# Mutating a nanobody against a phage tail assembly chaperone

The target is a tail assembly chaperone from an unclassified Caudoviricetes phage, possibly just one domain of it.

Target sequence: MTMNKTTGQFETADGTVHEGIRIMLQDKLQLERTARIKKWDVQESPFTTTAFLVWHAAKREKITELSFEEFSDQIIDATMDTEGDDSDLAQS

Starting nanobody, numbered sequentially like the target: QVQLQESGGGLVQPGGSLRLSCAASGSISSLTTMGWYRQAPGKQREPVAISLANGKTEYAEPVKGRFTISRDNAQNKVYLQMNSLKPEDTAVYYCWLLDWEDFSQSWGQGTQVTVSS

Structure prediction before any mutation:
């Protein structure tokens, strides 16, 4: 089974980069629940959306223990990258 | 699944202008944010300009008033008009697309912009 693969990365203020953080369905579901509760305008907030997904995945993987607010205050940037039919998946 | 192809980069004198273009192809939903990032040598990739799904635009502070982003949704293209270019604008410029249907993000390969005497 071949699916799109989305990974995230973030850089802390000390220059450490954490990459290869897999964004899973559960992270997307939690974003939707949180956005509904906090009344975020998700589609007008691409940076908040990206930061939340990377943060939630990082917390799930125990890469960070920060709250979302702390993460947002302390991380230089967070980005995601989605790969379809790439070489890592071509052998399946 | 989404391919992004930038064009329009090059060498220009300080004070000059360039227009970057990005064409998106593949499986793209009707709800996307598109934009431009840049990365200078030895620096972190940073957002420059974004065009939200609702048509609103946002700019990084160093480029406000000099750069203008626009979209052609019928052709799935986004443009960056860069005026009053400065040496500090020298970077590889990347097209970027966020698809709100599945939260996927796609990046182009980049186009070099060099501002030099």
């Amino acid at each position: 089974m071949t699916m799109n693969k989305t990974t995230g990365q973030f850089e802390t203020a000390d220059g450490t980069v954490h990459e290869g953080i897999r964004i899973m369905l559960q992270d997307k579901l939690q974003l939707e629940r949180t956005a509904r509760i906090k009344k975020w305008d998700v589609q007008e907030s691409p940076f908040t959306t990206t930061a939340f997904l990377v943060w939630h995945a990082a917390k799930r993987e125990k890469i960070t223990e920060l709250s979302f607010e702390e993460f947002s205050d302390q991380i230089i940037d967070a980005t995601m990258d989605t790969e379809g039919d790439d070489s890592d998946l071509a052998q399946s | 699944q989404v391919q992004l192809q930038e064009s329009g980069g090059g060498l220009v004198q300080p004070g000059g202008s360039l227009r970057l273009s990005c064409a998106a192809s593949g499986s793209i939903s009707s709800l996307t944010t598109m934009g431009w990032y840049r990365q200078a040598p030895g620096k972190q990739r940073e957002p420059v300009a974004i065009s939200l799904a609702n048509g609103k635009t946002e700019y990084a502070e160093p480029v406000k008033g000099r750069f203008t982003i626009s979209r052609d949704n019928a052709q799935n293209k986004v443009y960056l008009q860069m005026n009053s270019l400065k040496p500090e604008d020298t970077a590889v410029y990347y097209c970027w697309l966020l698809d709100w249907e599945d939260f996927s993000q796609s990046w182009g390969q980049g186009t070099q912009v060099t501002v030099s005497s």

All structures here are computed, and whether a mutation helps, hurts or leaves binding unchanged is a prediction rather than a measurement.

## L31F and D102I

What happens when the nanobody takes on L31F in CDR1 and D102I in CDR3? It is predicted to bind far worse than the starting design. Its L31 rested against target Q43, and the backbone of D102 hydrogen-bonded to target K28. The variant has no reliable placement on the target, so neither mutation can be singled out.

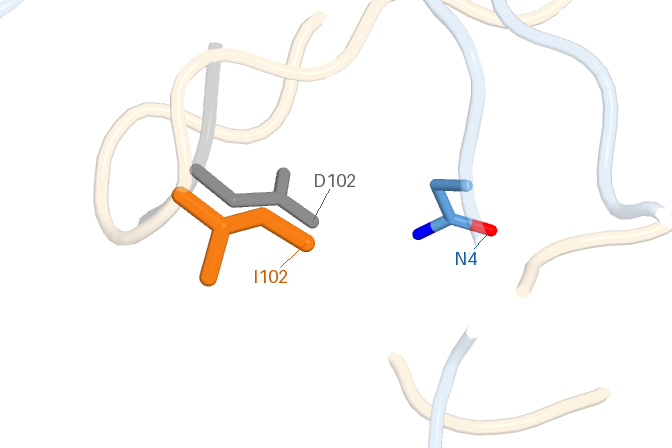
D102I near target N4, with the old side chain gray, the new one orange and target residues blue. Each close-up shows one of several predicted models, with close polar atoms joined by dashes; some don't hold up in repeat predictions, and the text doesn't count them.

## L52D and N54Y

How does CDR2 respond to L52D and N54Y? The pair is predicted to destabilize the complex severely. L52 lay against target E44 and P46, while N54 hydrogen-bonded to E44. No dependable new contacts emerge, but aspartate plausibly brings a repulsive charge close to that glutamate.

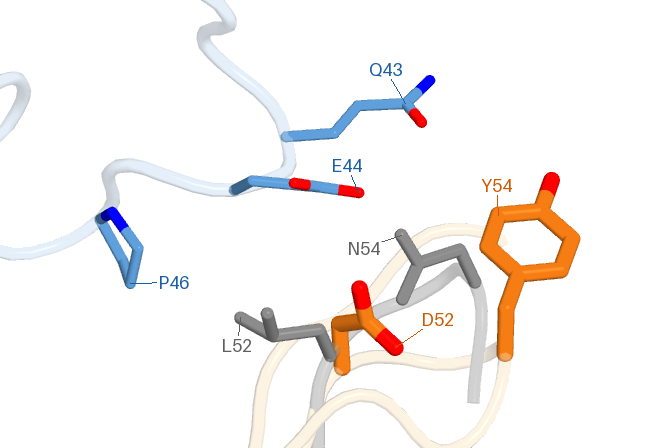
L52D and N54Y with target Q43, E44 and P46.

## N54Y and W100Q

And if N54Y is paired with W100Q in CDR3? This variant scores far below the starting design. W100 covered target V42, Q43, P46 and T49, a partly nonpolar patch that glutamine may fill poorly. N54's bond to target E44 is also at stake, and the binding mode is too uncertain to separate the two.

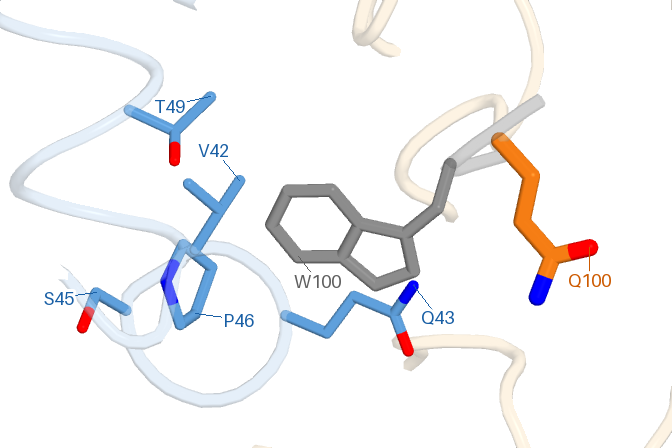
W100Q overlaid on the earlier design's pose, with target V42, Q43, P46 and T49.

## L31Y and N54D

What do L31Y and N54D do together? They are predicted to diminish binding sharply. Tyrosine adds bulk where the nanobody's L31 met target Q43, and aspartate turns a hydrogen-bond partner of target E44 into a like charge. Repulsion is a reasonable guess, though no trustworthy complex supports it.

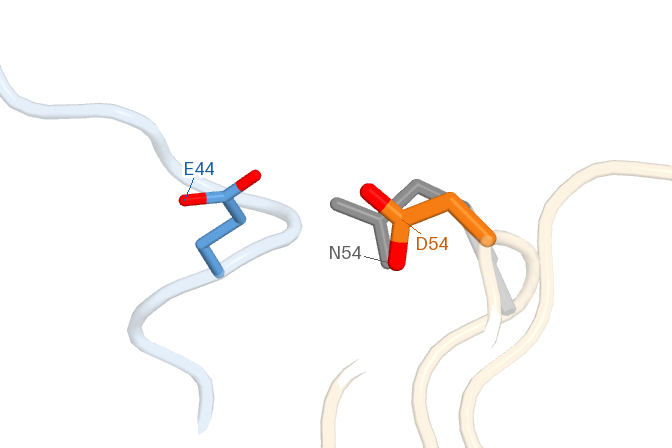
N54D beside target E44.

## W100Y and F103V

How do W100Y and F103V, both in CDR3, fare? The variant is predicted to bind much worse, with no settled position on the target. Both side chains shrink: W100 covered the patch around target V42, and F103 nestled among target K28, L31, T49 and L53. Valine may be too short to reach that largely hydrophobic site.

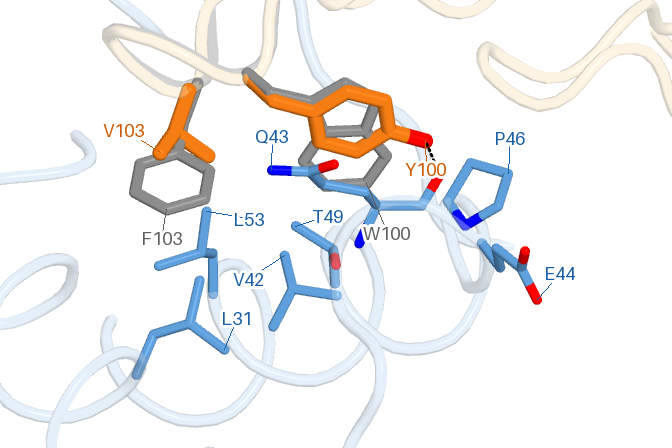
W100Y and F103V with target L31, V42, Q43, P46, T49 and L53.

## N54K and W100Y

What about W100Y alongside N54K? This variant scores above the starting design and becomes the current lead. K54 forms a salt bridge with target D41, lies against E44 and bonds to it through its own backbone, so lysine seems to suit this acidic loop and helix edge. Y100 keeps target V42 and Q43 but gives up P46 and T49.

Elsewhere, the nanobody's T33 reaches target P46 and F103 reaches V42. Q105 trades its bond to target T50 for one to the M80 backbone, and K56 loses its salt bridge with E44. Credit cannot be divided, but tyrosine is evidently tolerable here, which casts suspicion on F103V in the previous variant.

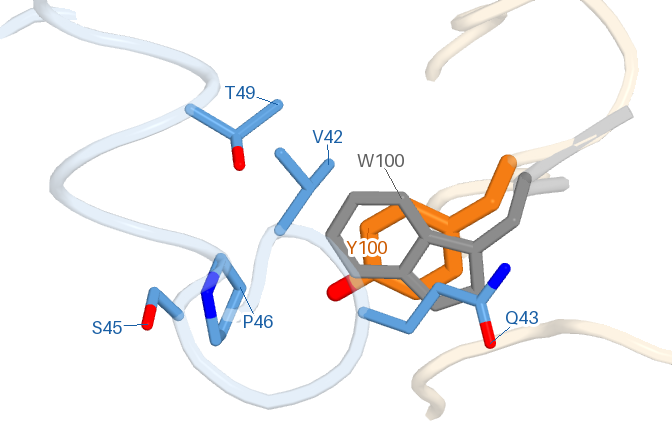
W100Y with target V42, Q43, P46 and T49.

## T33A and L52S

Where do T33A in CDR1 and L52S in CDR2 take things? They are predicted to diminish binding relative to the current lead. A33 only grazes target P46, and S52 leaves P46 while hydrogen-bonding to E44. Y100 gains a bond to the target's V42 backbone, but the new polar contacts apparently do not make up for uncovering the proline ring.

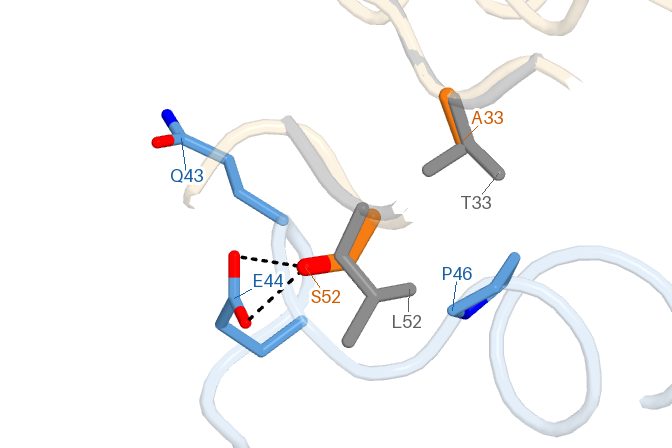
L52S and T33A with target Q43, E44 and P46.

## A53P and E101V

What comes of A53P in CDR2 and E101V in CDR3? They are predicted to stabilize the complex, and this variant is the new current lead. A53 merely brushed target Q43 and E44, whereas P53 sits against Q43 and may stiffen its loop. Position 101 has no consistent contact before or after, though removing a negative charge could help against an acidic target.

The nanobody's Y37 and W96 now meet target F47, and Q1 meets G84. K54's salt bridge to D41 disappears, so the gain does not rely on it.

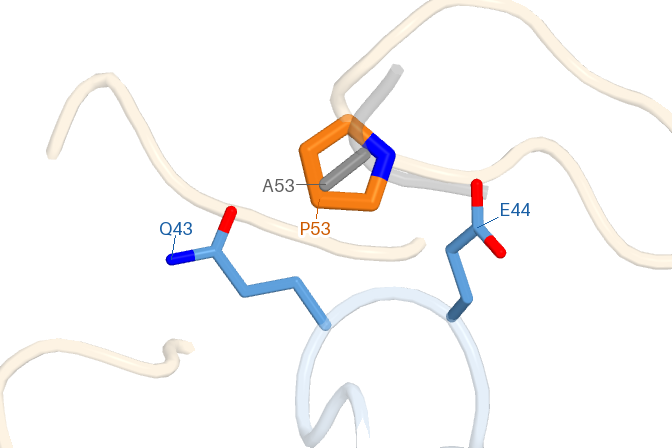
A53P beside target Q43 and E44.

## L52F and Y100K

What is the effect of L52F with Y100K? The variant scores far below the current lead and cannot be placed reliably. Phenylalanine may crowd the spot L52 held against target E44 and P46, while lysine replaces the ring on target V42 and Q43 with a flexible, charged chain.

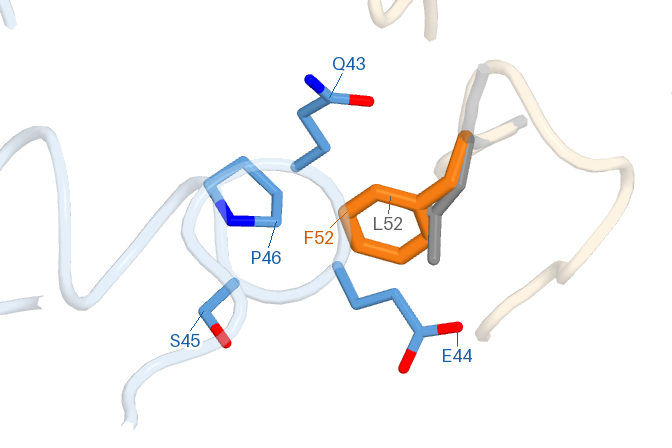
L52F overlaid on the earlier design's pose, with target Q43, E44 and P46.

## I50L and F103G

How does I50L in CDR2 combine with F103G? The pair is predicted to destabilize the complex greatly, leaving its geometry uncertain. Leucine only reshapes the side chain that touched target P46 and F47. Glycine removes everything F103 placed among target K28, L31, V42, T49 and L53, making it the likelier cause.

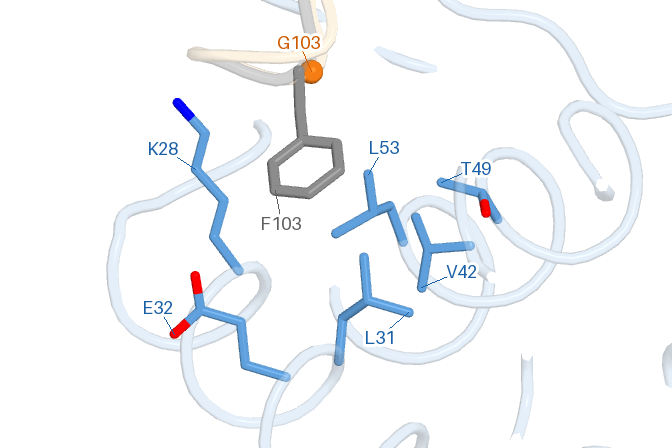
F103G overlaid on the earlier design's pose, with target K28, L31, V42, T49 and L53.

## P53I and Y100W

What if P53I accompanies a return to tryptophan, Y100W? The variant is predicted to bind worse than the current lead. W100 recovers target P46 and T49, and the K54 salt bridge and Q105's bond to T50 return. However, I53 hardly reaches target Q43, and framework Y37 loses target F47, T79 and a hydrogen bond to D77. Local gains may come at the cost of the overall fit.

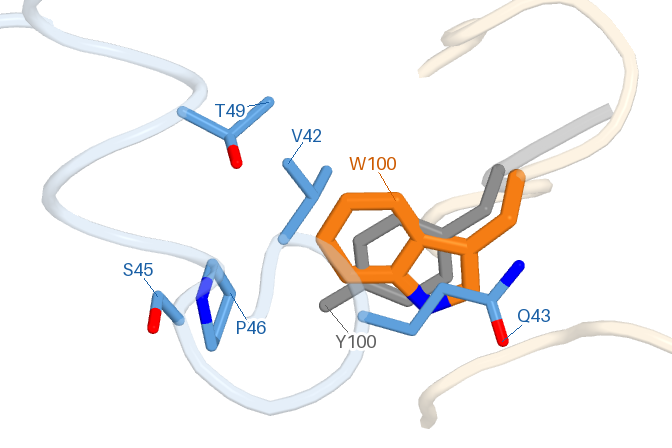
Y100W with target V42, Q43, P46 and T49.

## L52A and K54L

How does the nanobody handle L52A and K54L? They are predicted to diminish binding drastically, and no credible arrangement is found. Alanine probably cannot span target E44 and P46 as L52 did. K54 now only skims target D41, but leucine also removes a positive charge from an acidic neighborhood.

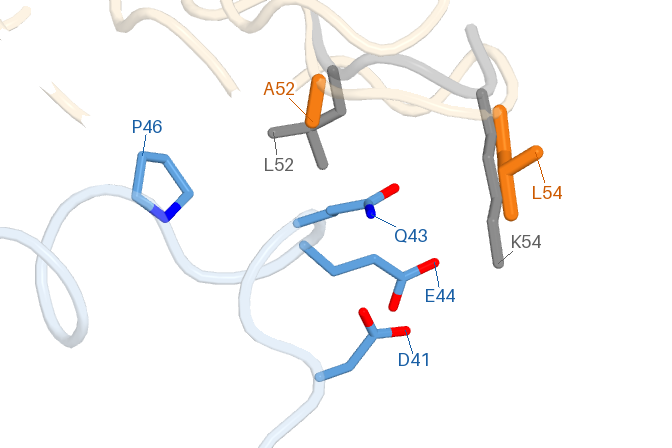
L52A and K54L overlaid on the earlier design's pose, with target D41, Q43, E44 and P46.

## P53Q and L98W

What follows from P53Q with L98W in CDR3? This variant scores well below the current lead, a large drop. P53 rested on target Q43 and L98 on P46. Tryptophan may be too big for a spot already surrounded by nanobody side chains, though the modelled complex is too doubtful to show a clash.

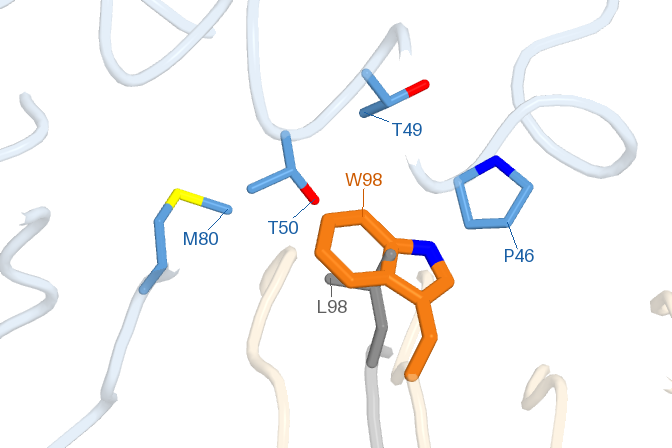
L98W with target P46, T49, T50 and M80.

## P53H and F103M

How do P53H and F103M compare with the current lead? They are predicted to bind worse. H53 still meets target Q43, and M103 keeps target K28, L31, T49 and L53 while losing V42. Y37 again lets go of target F47, D77 and T79. Methionine, long and hydrophobic, appears to imitate phenylalanine better than valine or glycine does.

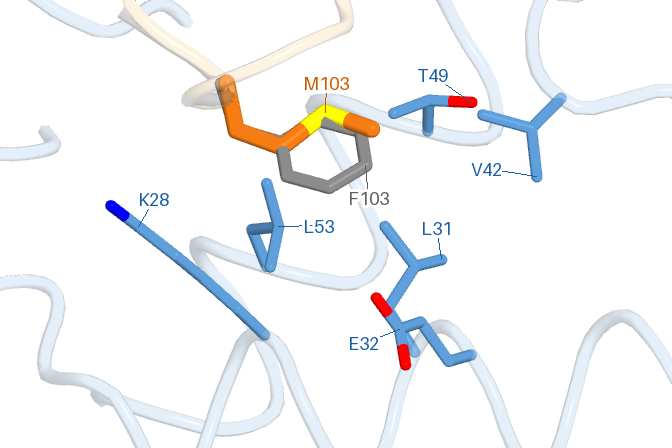
F103M with target K28, L31, V42, T49 and L53.

## L52P and P53L

What if the proline moves back one place, through L52P and P53L? The swap is predicted to destabilize the complex substantially. P52 keeps target P46 but loses E44, and L53 still touches Q43. K54 gains contacts with target D41 and Q43, yet Y37 loses F47 and D77, and framework Q44 leaves target I76. A reshaped CDR2 may be shifting the framework.

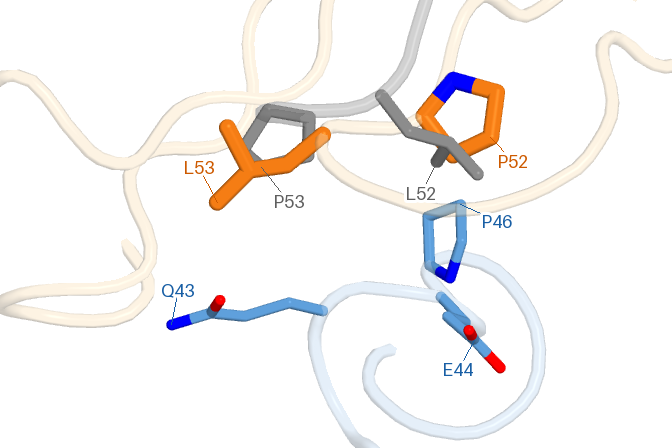
L52P and P53L with target Q43, E44 and P46.

## F103N and S104Y

What do F103N and S104Y do to CDR3? The variant is predicted to bind far worse, without a convincing fit. Asparagine is short and polar for F103's site by target L31 and L53, and tyrosine is much bulkier than the serine that lay against target T82. Either could be responsible.

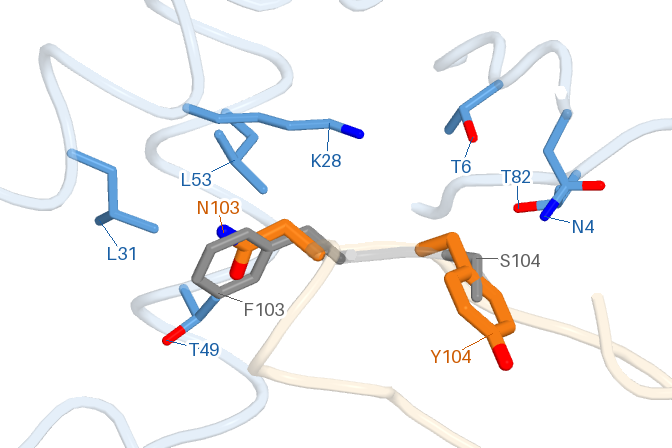
F103N and S104Y with target K28, L31, T49, L53 and T82.

## What this target wants from a binder

The best design carries A53P, N54K, W100Y and E101V. It is predicted to bind far better than the starting nanobody, with a confidently modelled interface.

Final sequence: QVQLQESGGGLVQPGGSLRLSCAASGSISSLTTMGWYRQAPGKQREPVAISLPKGKTEYAEPVKGRFTISRDNAQNKVYLQMNSLKPEDTAVYYCWLLDYVDFSQSWGQGTQVTVSS

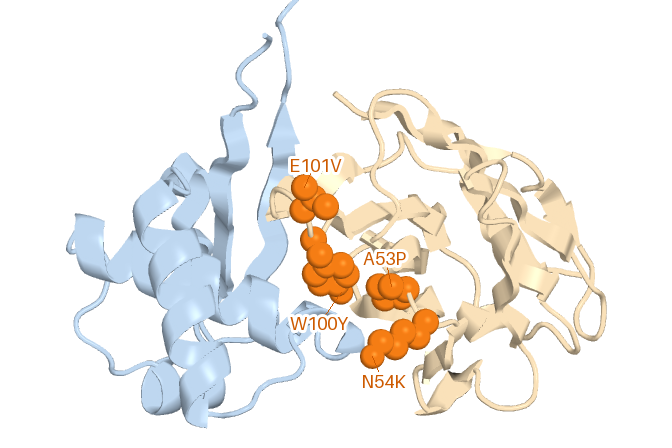
The final complex, with the target pale blue, the nanobody pale orange and side chains that differ from the start as orange spheres.

Because mutations came in pairs, preferences at single positions are inferences. The predictions favor a large hydrophobic side chain at nanobody position 103, ideally phenylalanine, by target L31, V42 and L53. They also favor tyrosine at 100 against target V42 and Q43, and a snug collar of T33, I50, L52 and L98 around target P46. Every variant that replaces L52 or F103 scores lower.

In CDR2, the favored combination is proline at 53, against target Q43, and lysine at 54, near the acidic D41 and E44. Framework Y37 meets target F47, D77 and T79, while Q105 and W107 hydrogen-bond to the backbone of the target strand from M80 to T82. These residues were never mutated, but several lower-scoring variants lose Y37's contacts.

The predictions argue against acidic side chains near target E44, small or polar ones at 103, extra bulk around target P46, and local gains that loosen the framework's hold.